# A helical minibinder against a Bacteroidota cupin

The starting design was an 81-residue helical minibinder that sat against a quercetin dioxygenase-like cupin family protein from Bacteroidota. Every structure and binding outcome described here came from prediction, and none was measured.

Target sequence: MSTPINHYTDVLKNEVIVFNPGEGEILEIAGNKITLKVTSEISNNQMGVYEILLQPGTVGAQLHYHRYMDETFIVNKGTLTVQLADKTVDAVEGSVVYIPRFTPHAFRNSSDSVVVTTLIFNPGQNREGFFFGLKEILTEHPIDPSKFLKLYDKYDSVSVNPENVLPG

Starting binder sequence: MSVSERLLDSIKKYAKNEEGIRKVAKDFVKEQSDAYNVDPENPELIFFMISVIKVLLEDPSVVATFMNFISLVFRRFRKKR

Here is the predicted structure of the unmutated complex.
Amino acid sequence: MSTPINHYTDVLKNEVIVFNPGEGEILEIAGNKITLKVTSEISNNQMGVYEILLQPGTVGAQLHYHRYMDETFIVNKGTLTVQLADKTVDAVEGSVVYIPRFTPHAFRNSSDSVVVTTLIFNPGQNREGFFFGLKEILTEHPIDPSKFLKLYDKYDSVSVNPENVLPG
Amino acid sequence: MSVSERLLDSIKKYAKNEEGIRKVAKDFVKEQSDAYNVDPENPELIFFMISVIKVLLEDPSVVATFMNFISLVFRRFRKKR
């Protein structure tokens, strides 16, 4: 059979990328701000890293789950409300919220101040494509609901249980 | 009844023709206007809901996905503060 791979033949790279707070391509979606940082394209599908600014009283996403990626929040400012199937969690500034795939979740800013959170998907699954597609659909005249169904299907979002719709 | 259940029930009862579809759309926008802080007679929201109702008439099983989308669309039309 084949010889085991010799890991001592590593080739070192000089490919560090820094995104300071607020740096990256900015998308405004439904009054909230998504900033693209280490996109799936940059990381060769290893991860997607984004920053979300949620205005007071707004929902970031309604209850859904993913099949092929895990989702992690790191709360940079304020308190992020995360709704699970059976409970709500208030994640204070500095919290890390790890949401494995197949786990229904929603998130919102229930407070009177802005919330800023880092959002990480692993693997990346071209998640920036979802955000670009969502912005495009929401800026069309007229807005076509059928395109939204296709977007969710394409980008691994499965909506669940509408009785848990968050106001906002 | 949940918002989605009420919407599907209204579609079943009243969305028999174009005027019925328009009535369900207008009533839904008005019903949800306080929660989303939008104009209860916003013509773009009413048109959007007409489009949603037409899809739900053909496939009511996608209502959960549309509740996610409705939230995003209505927030775009939130009154400024």

The binder's fourth helix made most of the contacts. Its Thr65, Phe66, Phe69, Leu72 and Val73 lay across a nonpolar target surface that included Leu134, Leu138, Ile143, Pro145, Phe148 and Leu149, while its Asn68, Arg75 and Arg76 supplied hydrogen bonds. The third helix leaned on the target around Pro145, and binder Ser2 touched target Glu163.

## The surface from target Leu138 to Leu149

Carrying F48R, the binder was predicted to bind far worse than the starting design. In the third helix, Phe48 had rested on target Ile143 and Pro145, but the mutant could not be placed reliably. A long, charged side chain may have been hard to accommodate beside those nonpolar residues.

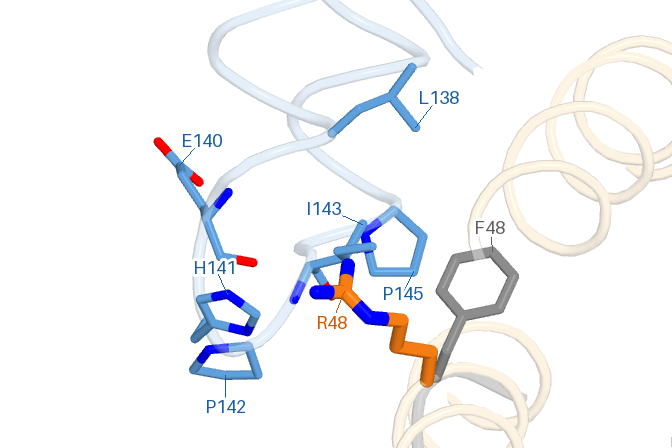
F48R overlaid on the earlier pose near target Ile143 and Pro145, with the old side chain gray, the new one orange and target residues blue. In every panel, a dashed line is a polar contact in that particular model; only those that persist from model to model count as bonds in the text.

F66Q was expected to weaken the complex severely. Binder Phe66 had covered target Pro145 and Leu149 from the fourth helix, and with glutamine no convincing binding mode emerged. Burying an amide against side chains that offer it no hydrogen bond was the likely cost.

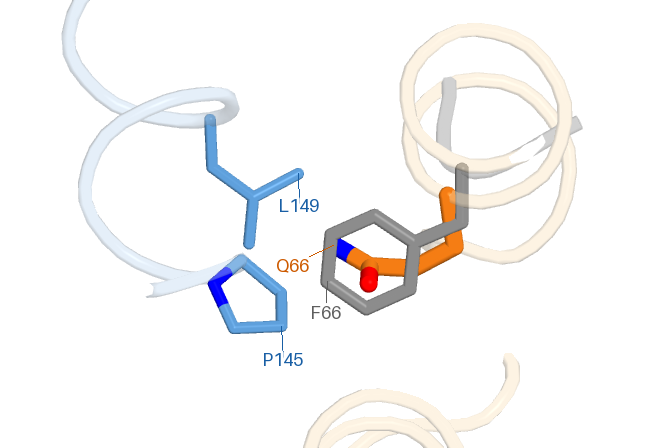
F66Q overlaid on the earlier pose, beside target Pro145 and Leu149.

The modeled complex suggested that R76Q tightened binding greatly, and this mutant became the running best. Near the end of the fourth helix, Arg76 had hydrogen-bonded to target His141 and the backbone of Leu138. Glutamine kept the backbone bond, gave up His141 and settled against target Ala30 and Leu138. A shorter, neutral side chain apparently fitted this spot more snugly.

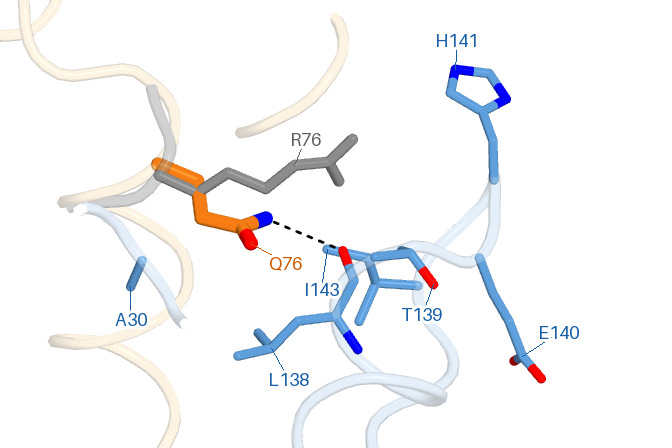
R76Q with target Ala30, Leu138 and His141.

## The fourth helix and its flanks

Applied together to the running best, F69M and R75H were roughly neutral for predicted binding and were not kept. Binder Phe69 had spanned target Ile137, Leu138, Ile143, Pro145 and Phe148, whereas methionine reached only the last two. Binder Arg75 had bonded to the target backbone at Ala30, Val59 and Gly168, and histidine retained only the Val59 bond. New contacts elsewhere, including a bond from binder Arg78 to the backbone of target Pro56, may have compensated.

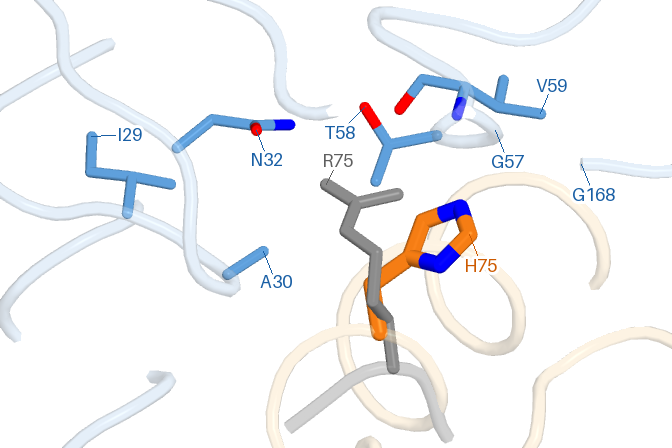
R75H with target Ala30, Thr58, Val59 and Gly168.

With F66L, the binder showed better predicted binding than the running best, and the mutation was carried forward alongside R76Q. Leucine held on to target Leu149 but let go of Pro145, while binder Ala35 and Tyr36 picked up target Pro167. Taken with the glutamine result, this suggested that position 66 needed a hydrophobic side chain but not a ring.

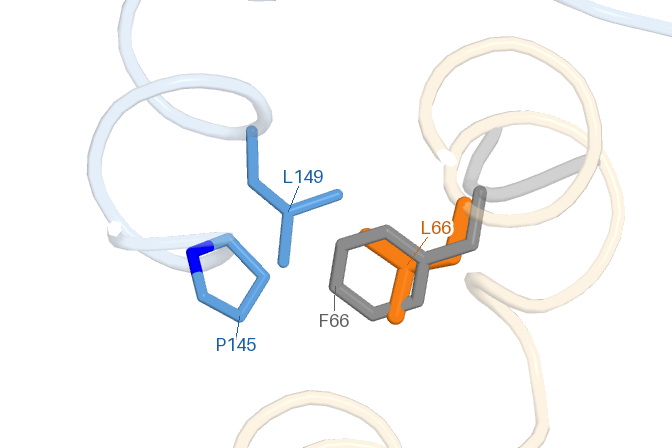
F66L with target Pro145 and Leu149.

The pair A35V and Y36I was expected to weaken the complex and was dropped. Both second-helix residues had touched target Pro167, and neither replacement kept a stable contact. Beta-branched side chains are less comfortable in helices and may have disturbed this flank, though the effects of the two could not be separated.

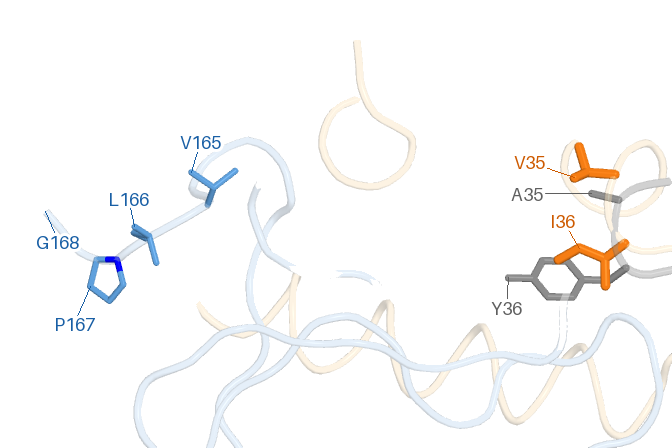
A35V and Y36I near target Val165 through Gly168.

## The third helix and the interface margins

In the model, V55I left binding about where the running best had it. Binder Val55 had only grazed target Pro145, Ser146 and Leu149, and the extra carbon of isoleucine brought it firmly against them. That closer fit brought no evident benefit, and binder Leu72 lost its contact with target Ala30. Valine stayed.

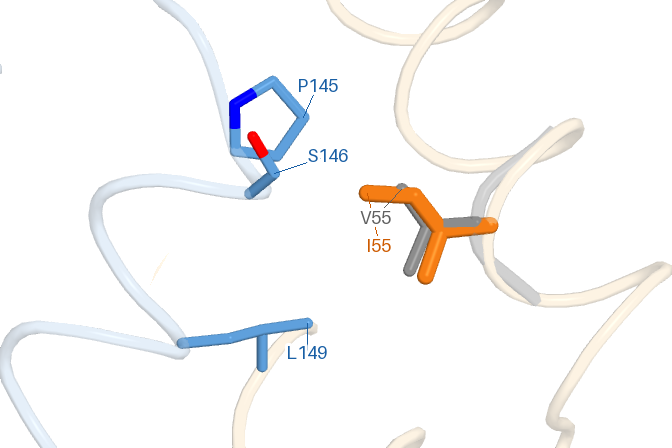
V55I with target Pro145, Ser146 and Leu149.

Introduced into the running best, E44P strongly disfavored predicted binding. Binder Glu44 had merely brushed target His141, so that contact hardly explained why the mutant had no dependable placement. Proline lacks a backbone amide hydrogen and restricts the chain, and it plausibly distorted the third helix.

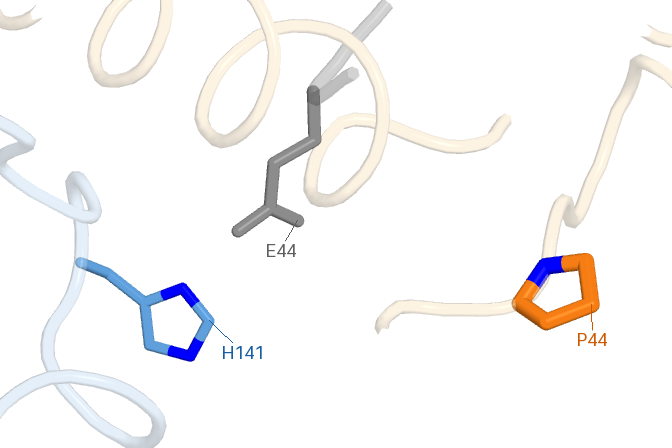
E44P overlaid on the earlier pose, near target His141.

Carrying F48M, the binder was essentially unchanged in predicted binding, and the running best stood. Methionine lost target Pro145 and only skimmed Ile143. The ring's packing therefore looked dispensable, which pointed to arginine itself as the trouble in F48R.

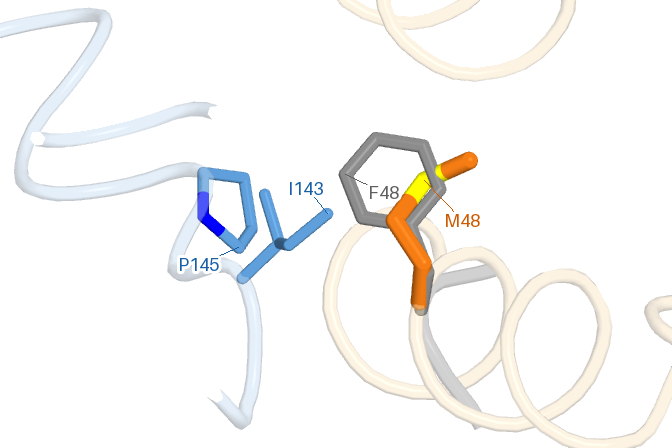
F48M with target Ile143 and Pro145.

Together, S2A and R78L were expected to weaken the complex relative to the running best. Both lay in binder loops. Alanine still touched target Glu163, as serine had, but leucine lost the faint contact of Arg78 with target Gly168. The bond from binder Arg75 to Gly168 also went, as did the second helix's contacts with target Pro167. A looser hold on the target's tail may have been responsible, but neither mutation was tested alone.

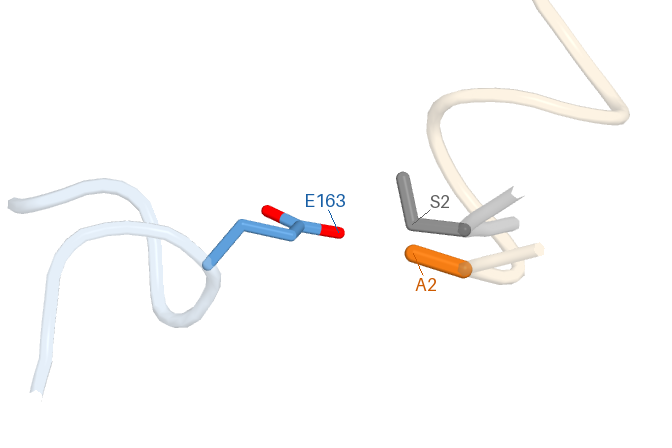
S2A beside target Glu163.

## The polar edge and the hydrophobic center

The modeled complex suggested that R75I made little difference to binding, so the running best kept arginine. Isoleucine replaced the hydrogen bonds to the target backbone with nonpolar contacts on target Ala30, Thr58 and Val59, while binder Thr65 gained a bond to target Ser159. Neither charge nor side-chain hydrogen bonding seemed essential at position 75.

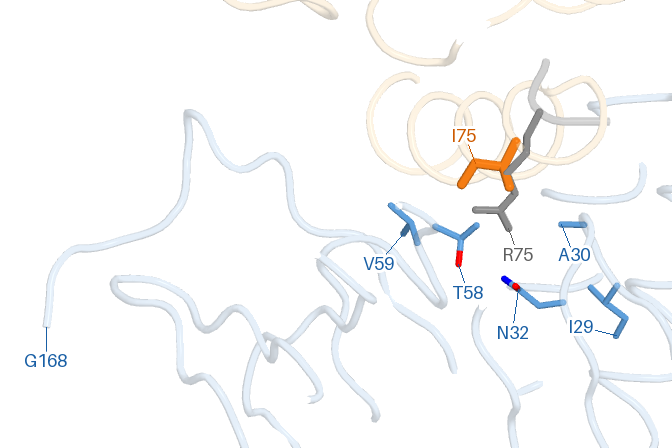
R75I with target Ala30, Thr58, Val59 and Gly168.

Applied to the running best, F48Y was about neutral for computed binding and was not adopted. Tyrosine preserved the contacts with target Ile143 and Pro145 and added Phe148, although binder Thr65 lost its own contact with that target ring. Extra packing from position 48 seemed to count for as little as reduced packing had.

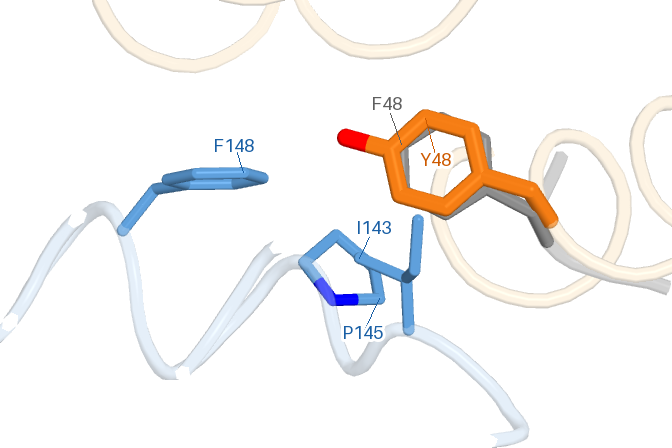
F48Y with target Ile143, Pro145 and Phe148.

With S71T, the binder roughly matched the running best in predicted binding, and serine was retained. Either hydroxyl at this fourth-helix position hydrogen-bonded to target Gln62, so the added methyl group appeared to be tolerated without contributing much.

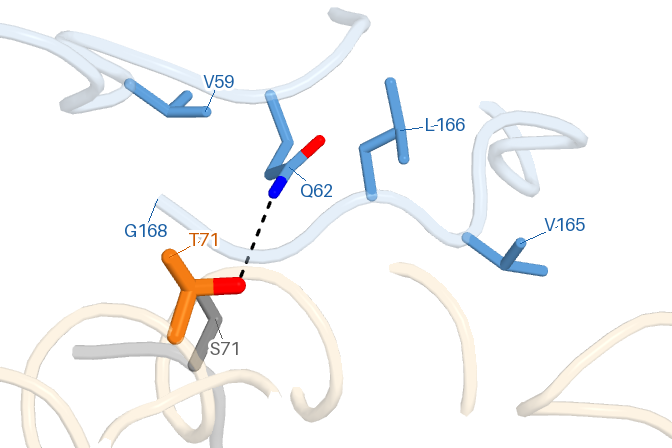
S71T with target Val59 and Gln62.

L72K was expected to leave the complex far weaker than the running best. Binder Leu72 had nestled among target Ala30, Leu134 and Phe148, and the lysine mutant found no well-defined position on the target. The probable penalty was stripping water from a charged amine to put it in a nonpolar hollow.

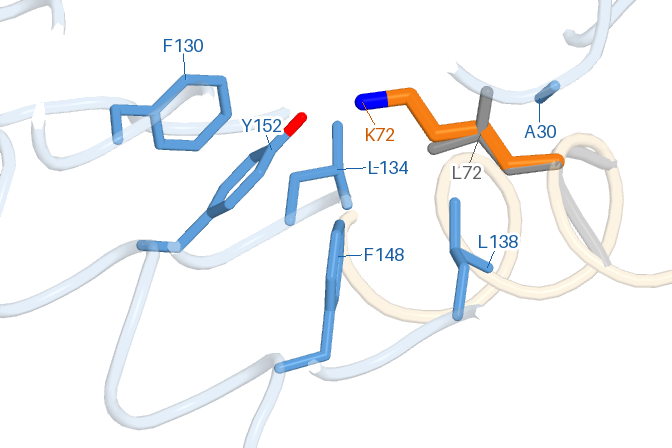
L72K overlaid on the earlier pose, among target Ala30, Leu134 and Phe148.

According to the model, F48S did not appreciably change binding, and the running best stayed. Serine lost target Pro145 and scarcely reached Ile143. Since even a small polar residue was acceptable here, arginine had more likely suffered from its charge, perhaps combined with its length, than from lost hydrophobic contact.

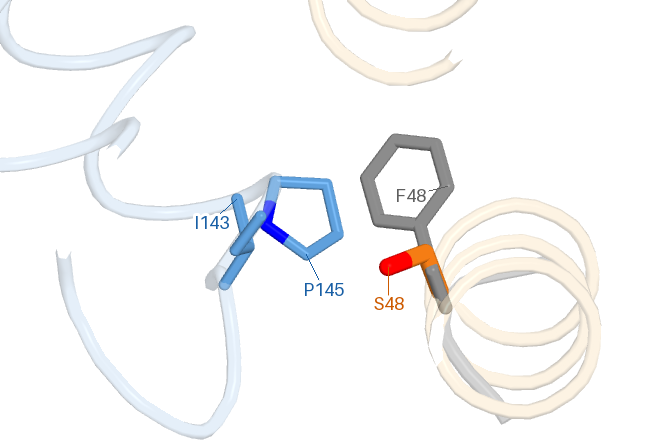
F48S with target Ile143 and Pro145.

Made together in the running best, A64G and L72E heavily disfavored predicted binding. Binder Ala64 had touched target Ser159, Val160 and Pro162, and glycine kept only a trace of the Ser159 contact. Glutamate left target Leu134 and Phe148 and just grazed Ala30 and Gly60. This fitted the idea that position 72 tolerated neither charge, although glycine could also have destabilized the fourth helix.

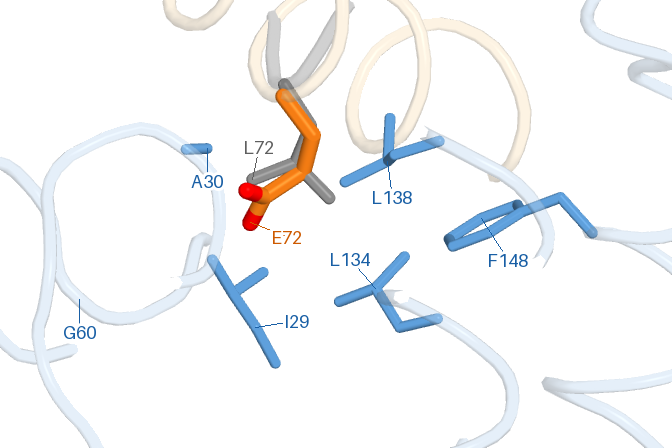
L72E with target Ala30, Gly60, Leu134 and Phe148.

Carrying F69L and R75Q, the binder improved in predicted binding and became the running best. Leucine, like methionine earlier, kept only target Pro145 and Phe148 from the ring's broad footprint. Glutamine preserved the backbone bonds to target Ala30 and Val59, lost Gly168 and lay against Thr58. Nearby, binder Leu66 regained target Pro145, and binder Thr65 bonded to target Ser159. The smaller side chains may have let the helix seat better, but the gain could be assigned only to the pair.

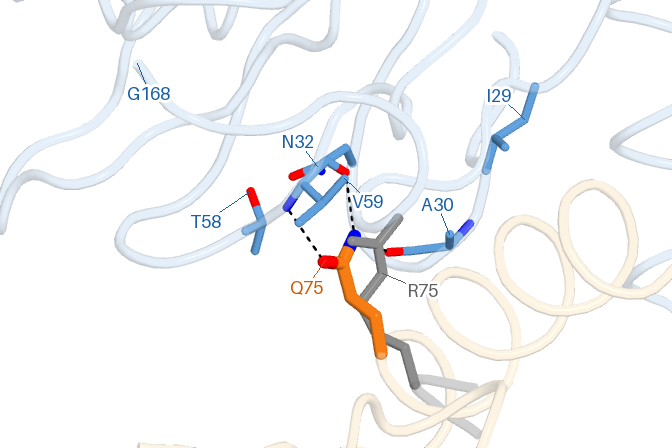
R75Q with target Ala30, Thr58, Val59 and Gly168.

## The interface as a whole

The best design overall combined F66L, F69L, R75Q and R76Q. It had a confidently modeled interface and was predicted to bind far better than the start.

Final binder sequence: MSVSERLLDSIKKYAKNEEGIRKVAKDFVKEQSDAYNVDPENPELIFFMISVIKVLLEDPSVVATLMNLISLVFQQFRKKR

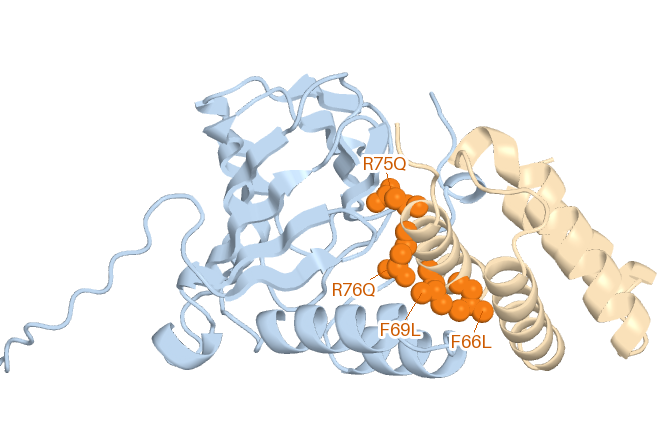
The final complex, with the target pale blue, the binder pale orange and the side chains that differ from the start as orange spheres.

The predictions favored a binder whose fourth helix carried the interface, with hydrophobic side chains at positions 66, 69 and 72 facing target Leu134, Pro145, Phe148 and Leu149. Leucine served at all three. Around that center they favored neutral hydrogen-bonding residues, most clearly binder Gln76 against the backbone of target Leu138. Binder Thr65 and Asn68 bonded to target Ser159, and binder Gln75 to the target backbone at Ala30 and Val59, although position 75 also accepted other chemistry.

Extra bulk at binder positions 48, 55 and 71 brought no predicted advantage. The changes to avoid were a charge at 72, a polar amide at 66, arginine at 48 and proline at 44 in the third helix. Less severely, the predictions also disfavored the paired mutations at 35 and 36 and at 2 and 78, both of which cost contacts with the target's tail.